Q: What chemical problem does this site on the S1 motif domain-containing protein from Spirosomataceae pose?

A: It mixes exposed aromatic and aliphatic side chains with charged ones, so a binder must cover greasy surface without stranding charges away from water. The structures and binding effects here are all predictions; no binder has been made or tested.

Q: The target is: MTWQEAKKEYVIGQKIEGKVIYKAPFGDFIDLGVNQEFTVLIQIVDIFNMTEDNYKNKNYHPLGSIVSGIIIGFREHDKQIIFSQKT

The starting antibody Fv, numbered sequentially along each chain, is: VH: QVQLVQSGAEVKKPGSSVKVSCKASGYTFTSYYMHWVRQAPGQGLEWIGWIYPGLGITEYNEKFKGKATITADESTNTAYMELSSLRSEDTAVYYCARGGFDWGLDYWGQGTLVTVSS VL: DIQMTQSPSTLSASVGDRVTITCRSSQSIPPIIQNLFVEWYQQKPGKAPKLLIYKTSRLQSGVPARFSGSGSGTEFTLTISSLQPDDFATYYCFQHMQSPSTFGQGTKVEVK

Structure prediction before any mutation:
């Protein structure tokens, strides 16, 4: 799925679900299973019940786990979907 | 305007501690990462860690774990870094720098020289 | 840990020269993720570093257009198309895609 196709397929407020493929210090990158040519990111500020303890133990969103949330934005320059678990 | 103003230079004896402050203004303090970076005399830049004041979450370079303690005070928009058990090798300029998740360290403090001498 | 290795360590150049600085990461991650978190910084003696380039190729606001960045995979470059007197400084690459975040060792650009 290309970035142009993604902008037609997805909208702000839509629920999405995918697999954690990379864990960065500031958030997690997600694979939607659509052969994506774009990134999908949830930042630590957008993770439900994020605490210092959960962060330090990496006791959230293990690599390969399924996560879900609501699309909150499209970053055109980065070809990136951002989503949140906070309503 | 975004501004980061650090505390003044310190001269310390080995075995003591120092707490460097970084007062932020001109932006929402709780919405950005605050990084700490050191530069020993004549040397390059070395990342120490960051704090995200909005969540109170920290990340450290393992090299500085136990040496550096990063904190923030939201009521004064001030970040702190405390260095413990000072040694001469800790002599350096210490910078605070603001960062967002997806862009770099866009504003830096003026630096704080910490000199550890016997 | 990801090491960032710069070359050259020192570069002698004249005003008007094209200058290229290379930074190589010790590990590869998917390029679409890695390129988002590579930056270049300029530092002059006695001054704090200044952000020049972020996301591998994006020019920071207020930075002259003679600066450019490129790269993918493990190799990243900073280019100054026509060196100016203000550009004699030390340059650092930086990654923050994996903890610990790491700087390259620096490249000093000095008068020939």

The first round changes I to V at VH position 57 and S to H at VL position 99. I57 touches target M50, T51 and Y55, while S99 grazes P25. Does this compromise recognition?

A: Yes, predicted recognition is severely compromised. V57 keeps only Y55, and H99 still just grazes P25. The shorter valine may lack reach, though neither substitution is tested alone.

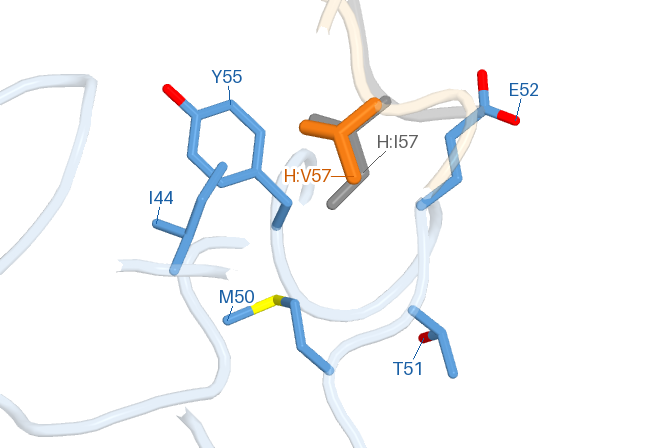
I to V at VH position 57 near target M50, T51 and Y55, with the old side chain gray, the new orange and target residues blue. These views use one predicted model apiece and draw its polar contacts as dashes; the text goes by what most predictions agree on, which may be fewer bonds.

Q: Categorise W to F at VH position 103, which has no stable target contact.

A: Affinity-neutral in the prediction. F103 also finds no steady partner, which probably explains the tolerance. The start remains the running best.

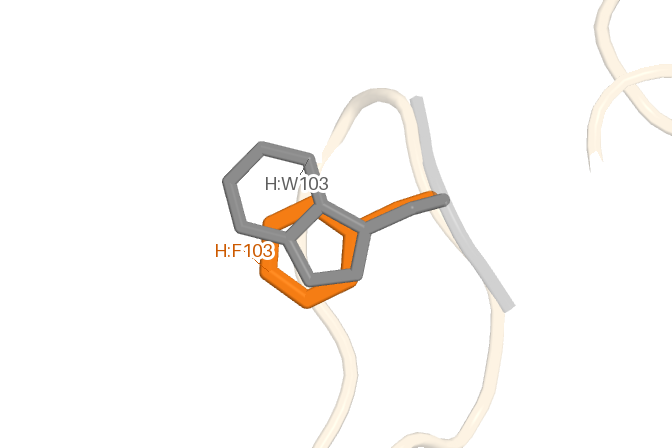
W to F at VH position 103, with no target residue close enough to draw.

Q: In VH, L55 touches target I44 and V45, and D102 forms a salt bridge with R75. Do L to M at position 55 and D to V at position 102 make a better or worse binder?

A: A much worse predicted binder, with no reliable placement on the target. Valine cannot pair with R75 and methionine is floppier than leucine, so either could contribute.

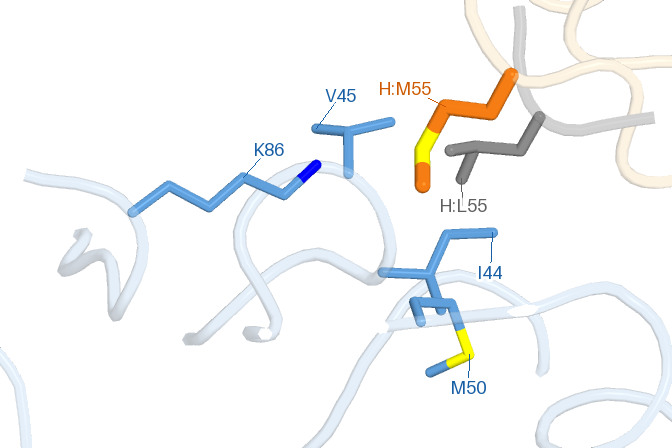
L to M at VH position 55 near target I44 and V45.

Q: VL I33 lies against target Y22 and F29. Does I to W at position 33 compromise recognition?

A: Yes, heavily, in the model. W33 keeps both and adds I21, but VH F101 loses target F26 and L41, even as VH W103 reaches F26. The bulky ring may disturb the fit elsewhere.

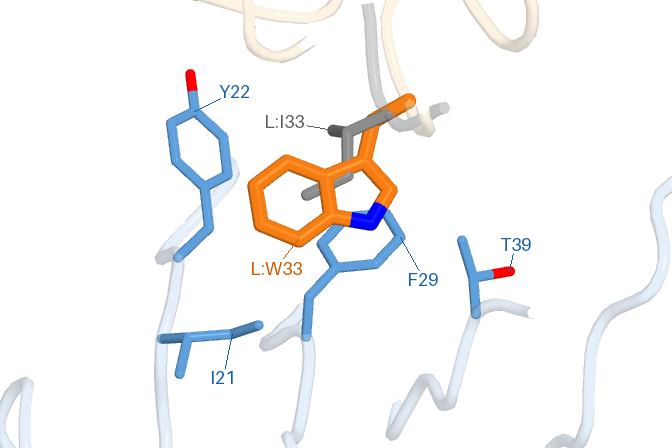
I to W at VL position 33 near target I21, Y22 and F29.

Q: Categorise I to F at VL position 32, which touches target F38 and T39.

A: Computed as affinity-neutral, so it is not kept. F32 switches to I21, Y22 and F29, while VH E59 loses its hydrogen bond to target Y55. Gains and losses plausibly cancel.

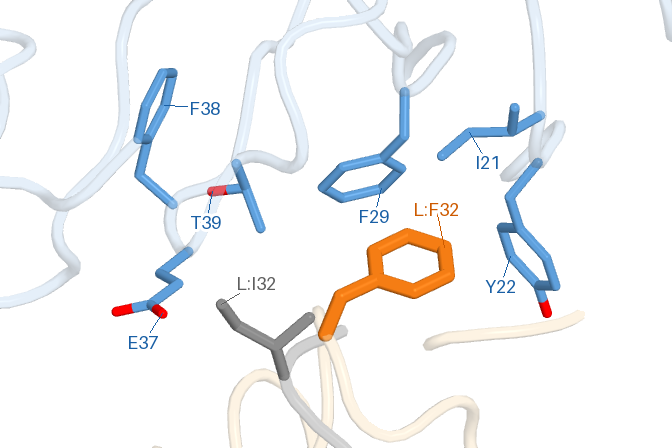
I to F at VL position 32 near target Y22, F29, F38 and T39.

Q: Now VL takes I to T at position 32, beside target F38 and T39, and M to N at position 97, whose backbone hydrogen-bonds to Y22. Better or worse?

A: Much worse, by prediction. The backbone bond survives, but T32 only brushes T39, and VL I29 loses target Y22. Both substitutions make hydrophobic side chains polar, which may suit this aromatic surface poorly.

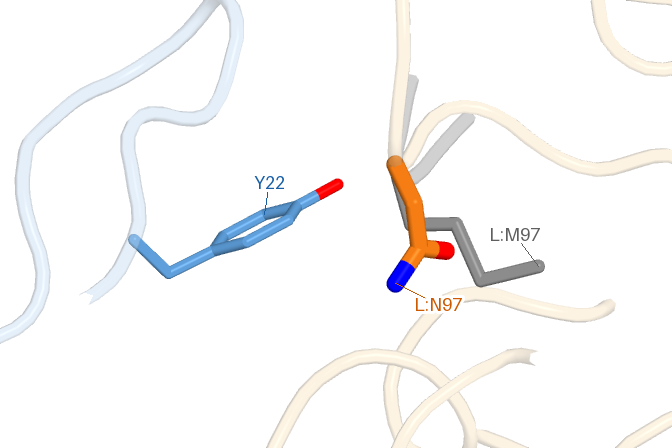
M to N at VL position 97 beside target Y22.

Q: VL I33 touches target Y22 and F29, and K55 pairs with D78. Do I to L at position 33 and K to R at position 55 compromise recognition?

A: Yes, modelled recognition falls sharply. R55 preserves the salt bridge, but L33 shifts to Q36 and T39. That makes leucine's different branching the likelier cause, though unproven.

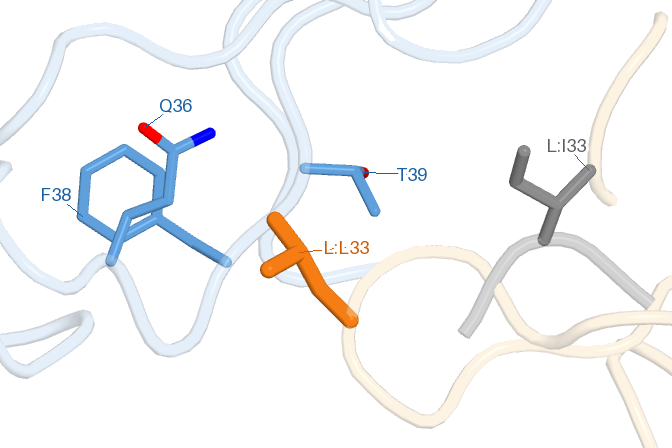
I to L at VL position 33 near target Q36, F38 and T39, with the old binder overlaid on the new pose.

Q: Categorise I to Y at VH position 57 with M to I at VL position 97. I57 touches target M50, T51 and Y55, and M97's backbone binds Y22.

A: Strongly affinity-reducing in the prediction, leaving no trustworthy pose. Tyrosine might crowd its site, or branched isoleucine might strain the loop; their effects cannot be separated.

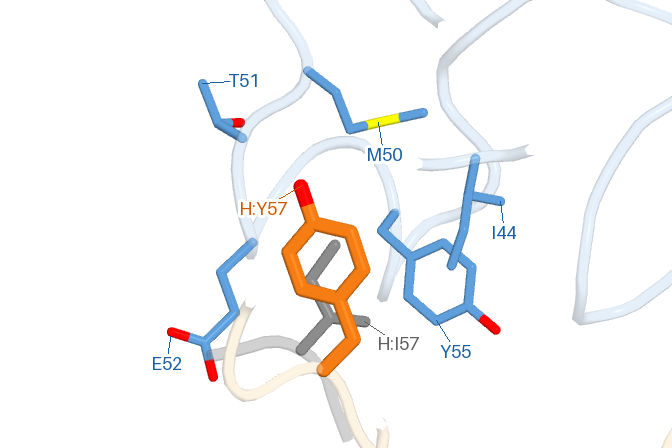
I to Y at VH position 57 near target M50, T51 and Y55.

Q: VL R58 touches target H77, hydrogen-bonds to its backbone and forms a salt bridge with D78. Does R to N at position 58 make a better or worse binder?

A: A better predicted binder, and the new running best. N58 stays against H77 without the salt bridge. VL P30, I32 and M97 gain target Y22, E37 and F26 respectively, although VH F101 loses F26 and L41. With VL K55 already pairing with D78, a second cation may be unnecessary, and a smaller residue may let the loops resettle.

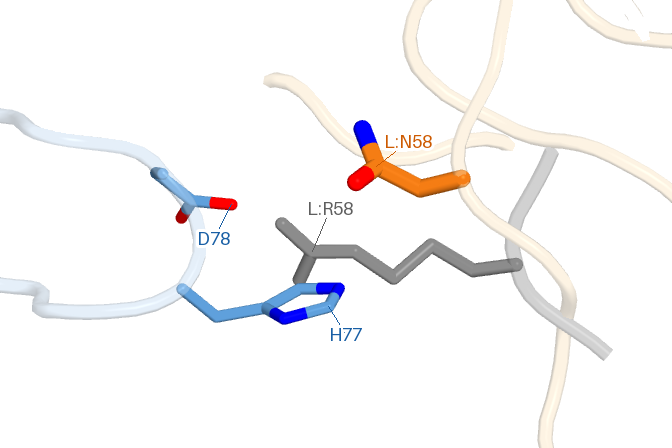
R to N at VL position 58 near target H77 and D78.

Q: VL I29 rests on target Y22. Does I to V at position 29 compromise recognition?

A: No, predicted recognition is essentially unaffected, and the running best stands. V29 still reaches Y22, so the extra carbon appears dispensable.

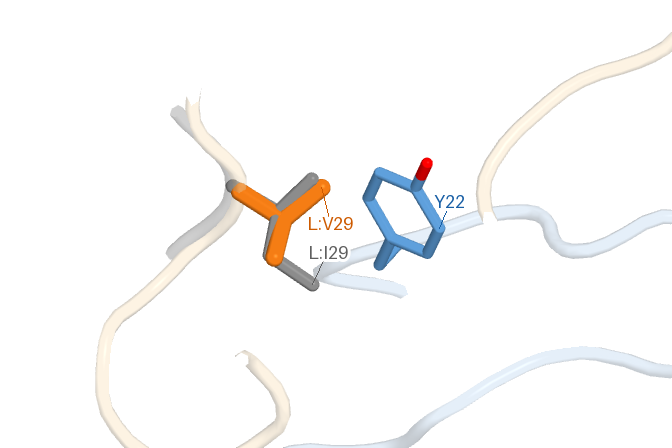
I to V at VL position 29 beside target Y22.

Q: Categorise D to F at VH position 102, which pairs with target R75 but sits near the like-charged D78.

A: Strongly affinity-reducing in the model, with no dependable pose. As with valine earlier, a nonpolar group replaces a charge partner for R75, a loss that probably outweighs any relief of repulsion from D78.

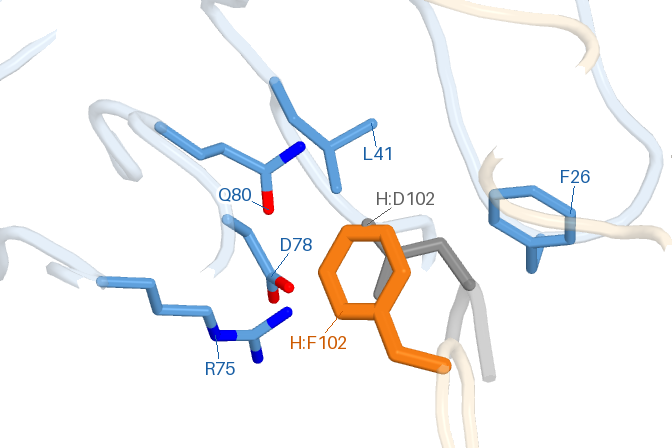
D to F at VH position 102 near target R75 and D78.

Q: VL framework residue Y54 hydrogen-bonds to target H77. Is the binder better or worse with Y to F at position 54?

A: Neither; it is predicted to stay comparable, so tyrosine remains. F54 lacks the hydroxyl and only skims H77. The bond may be worth little because water can substitute.

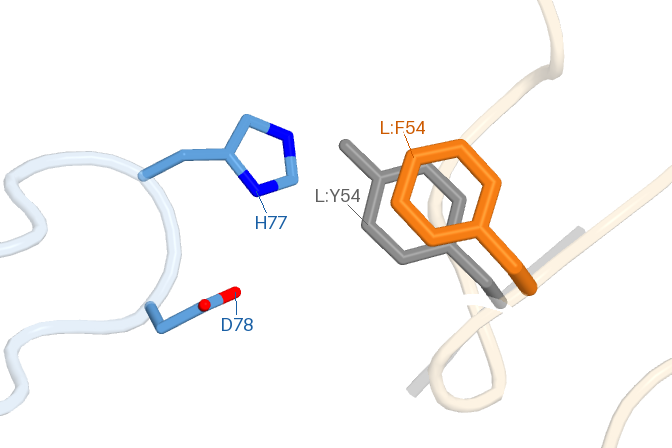
Y to F at VL position 54 near target H77 and D78.

Q: In the running best, VH Y33 touches target F26 and I44, and VL H96 grazes P25 and F26. Do Y to F at position 33 and H to P at position 96 compromise recognition?

A: No, predicted recognition improves, and both substitutions join the running best. Each position keeps its contacts, while VH F101 gains target F26 and I44. Dropping a hydroxyl may suit this greasy patch, and proline may stiffen its loop, but neither earns separate credit.

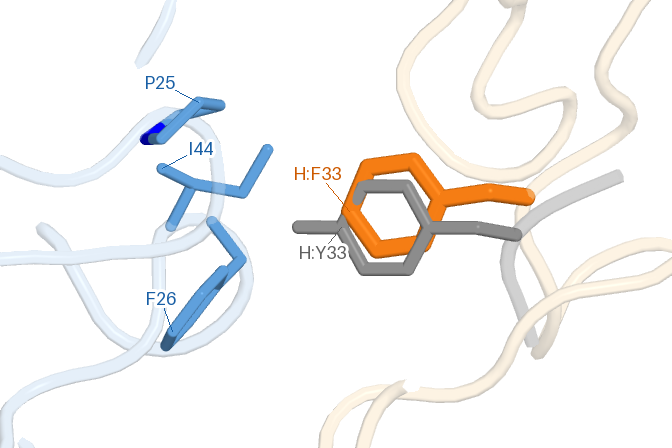
Y to F at VH position 33 near target P25, F26 and I44.

Q: Categorise Y to V at VH position 52, which lies against target V45.

A: Affinity-reducing, as computed. V52 makes only glancing contact with I44 and V45, and VH F101 loses I44. Valine is probably too short to replace the ring.

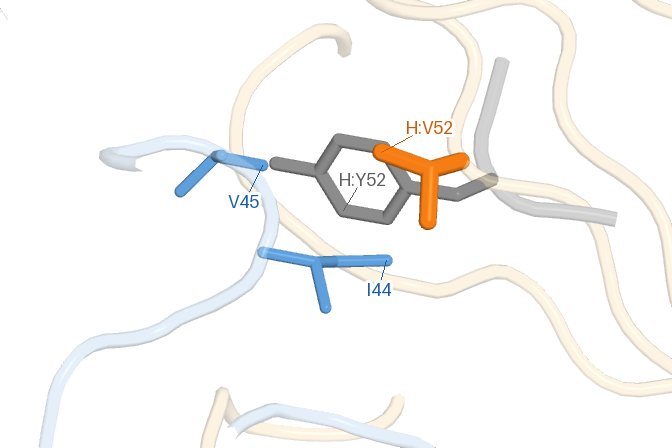
Y to V at VH position 52 near target I44 and V45.

Q: VL I33 touches target Y22 and F29, and P96 grazes P25 and F26. Do I to L at position 33 and P to Y at position 96 make a better or worse binder?

A: A far worse predicted binder. Y96 reaches F26, but L33 has no stable contact, and VH T58 loses a hydrogen bond to target E52. Leucine again leaves the aromatic pair, suggesting a poor fit, though tyrosine could share the blame.

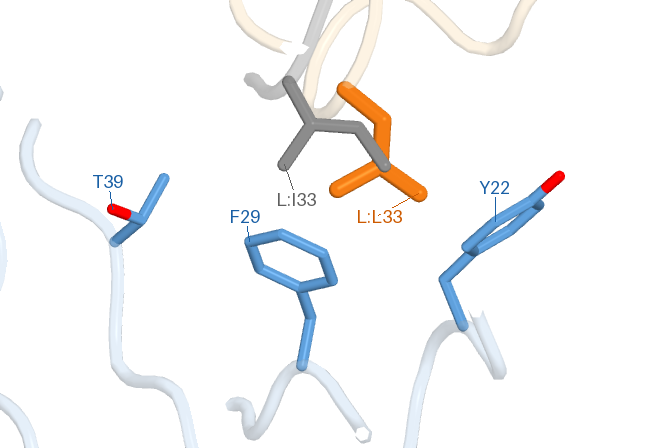
I to L at VL position 33 near target Y22, F29 and T39.

Q: Which design comes out best overall?

A: The one carrying R to N at VL position 58, H to P at VL position 96 and Y to F at VH position 33. It is predicted to bind better than the start, with a confidently modelled interface.

Its sequence is: VH: QVQLVQSGAEVKKPGSSVKVSCKASGYTFTSYFMHWVRQAPGQGLEWIGWIYPGLGITEYNEKFKGKATITADESTNTAYMELSSLRSEDTAVYYCARGGFDWGLDYWGQGTLVTVSS VL: DIQMTQSPSTLSASVGDRVTITCRSSQSIPPIIQNLFVEWYQQKPGKAPKLLIYKTSNLQSGVPARFSGSGSGTEFTLTISSLQPDDFATYYCFQPMQSPSTFGQGTKVEVK

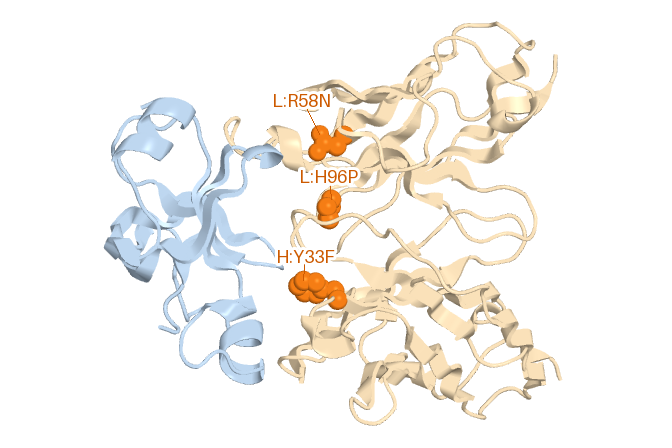
The final complex, with the target pale blue, the binder pale orange and side chains that differ from the start as orange spheres.

Q: What does this target want from a binder?

A: The predictions favor closely fitted hydrophobic side chains. Aromatics at VH 33, 52 and 101, with VH L55, cover the target's F26, I44 and V45 patch. VH I57 spans target M50, T51 and Y55, while VL I33 and M97 meet Y22 and F29. At the polar edge, they favor VL K55 opposite target D78 and a small neutral amide at VL 58 beside H77. They also favor keeping VH D102, although its bridge to R75 is not evident in the final model.

They disfavor bulk at VL 33, a small residue at VH 52 and a hydrophobe at VH 102. Leucine at VL 33, polar residues at VL 32 and 97, and resizing VH 57 also look risky, though each appears only in paired substitutions.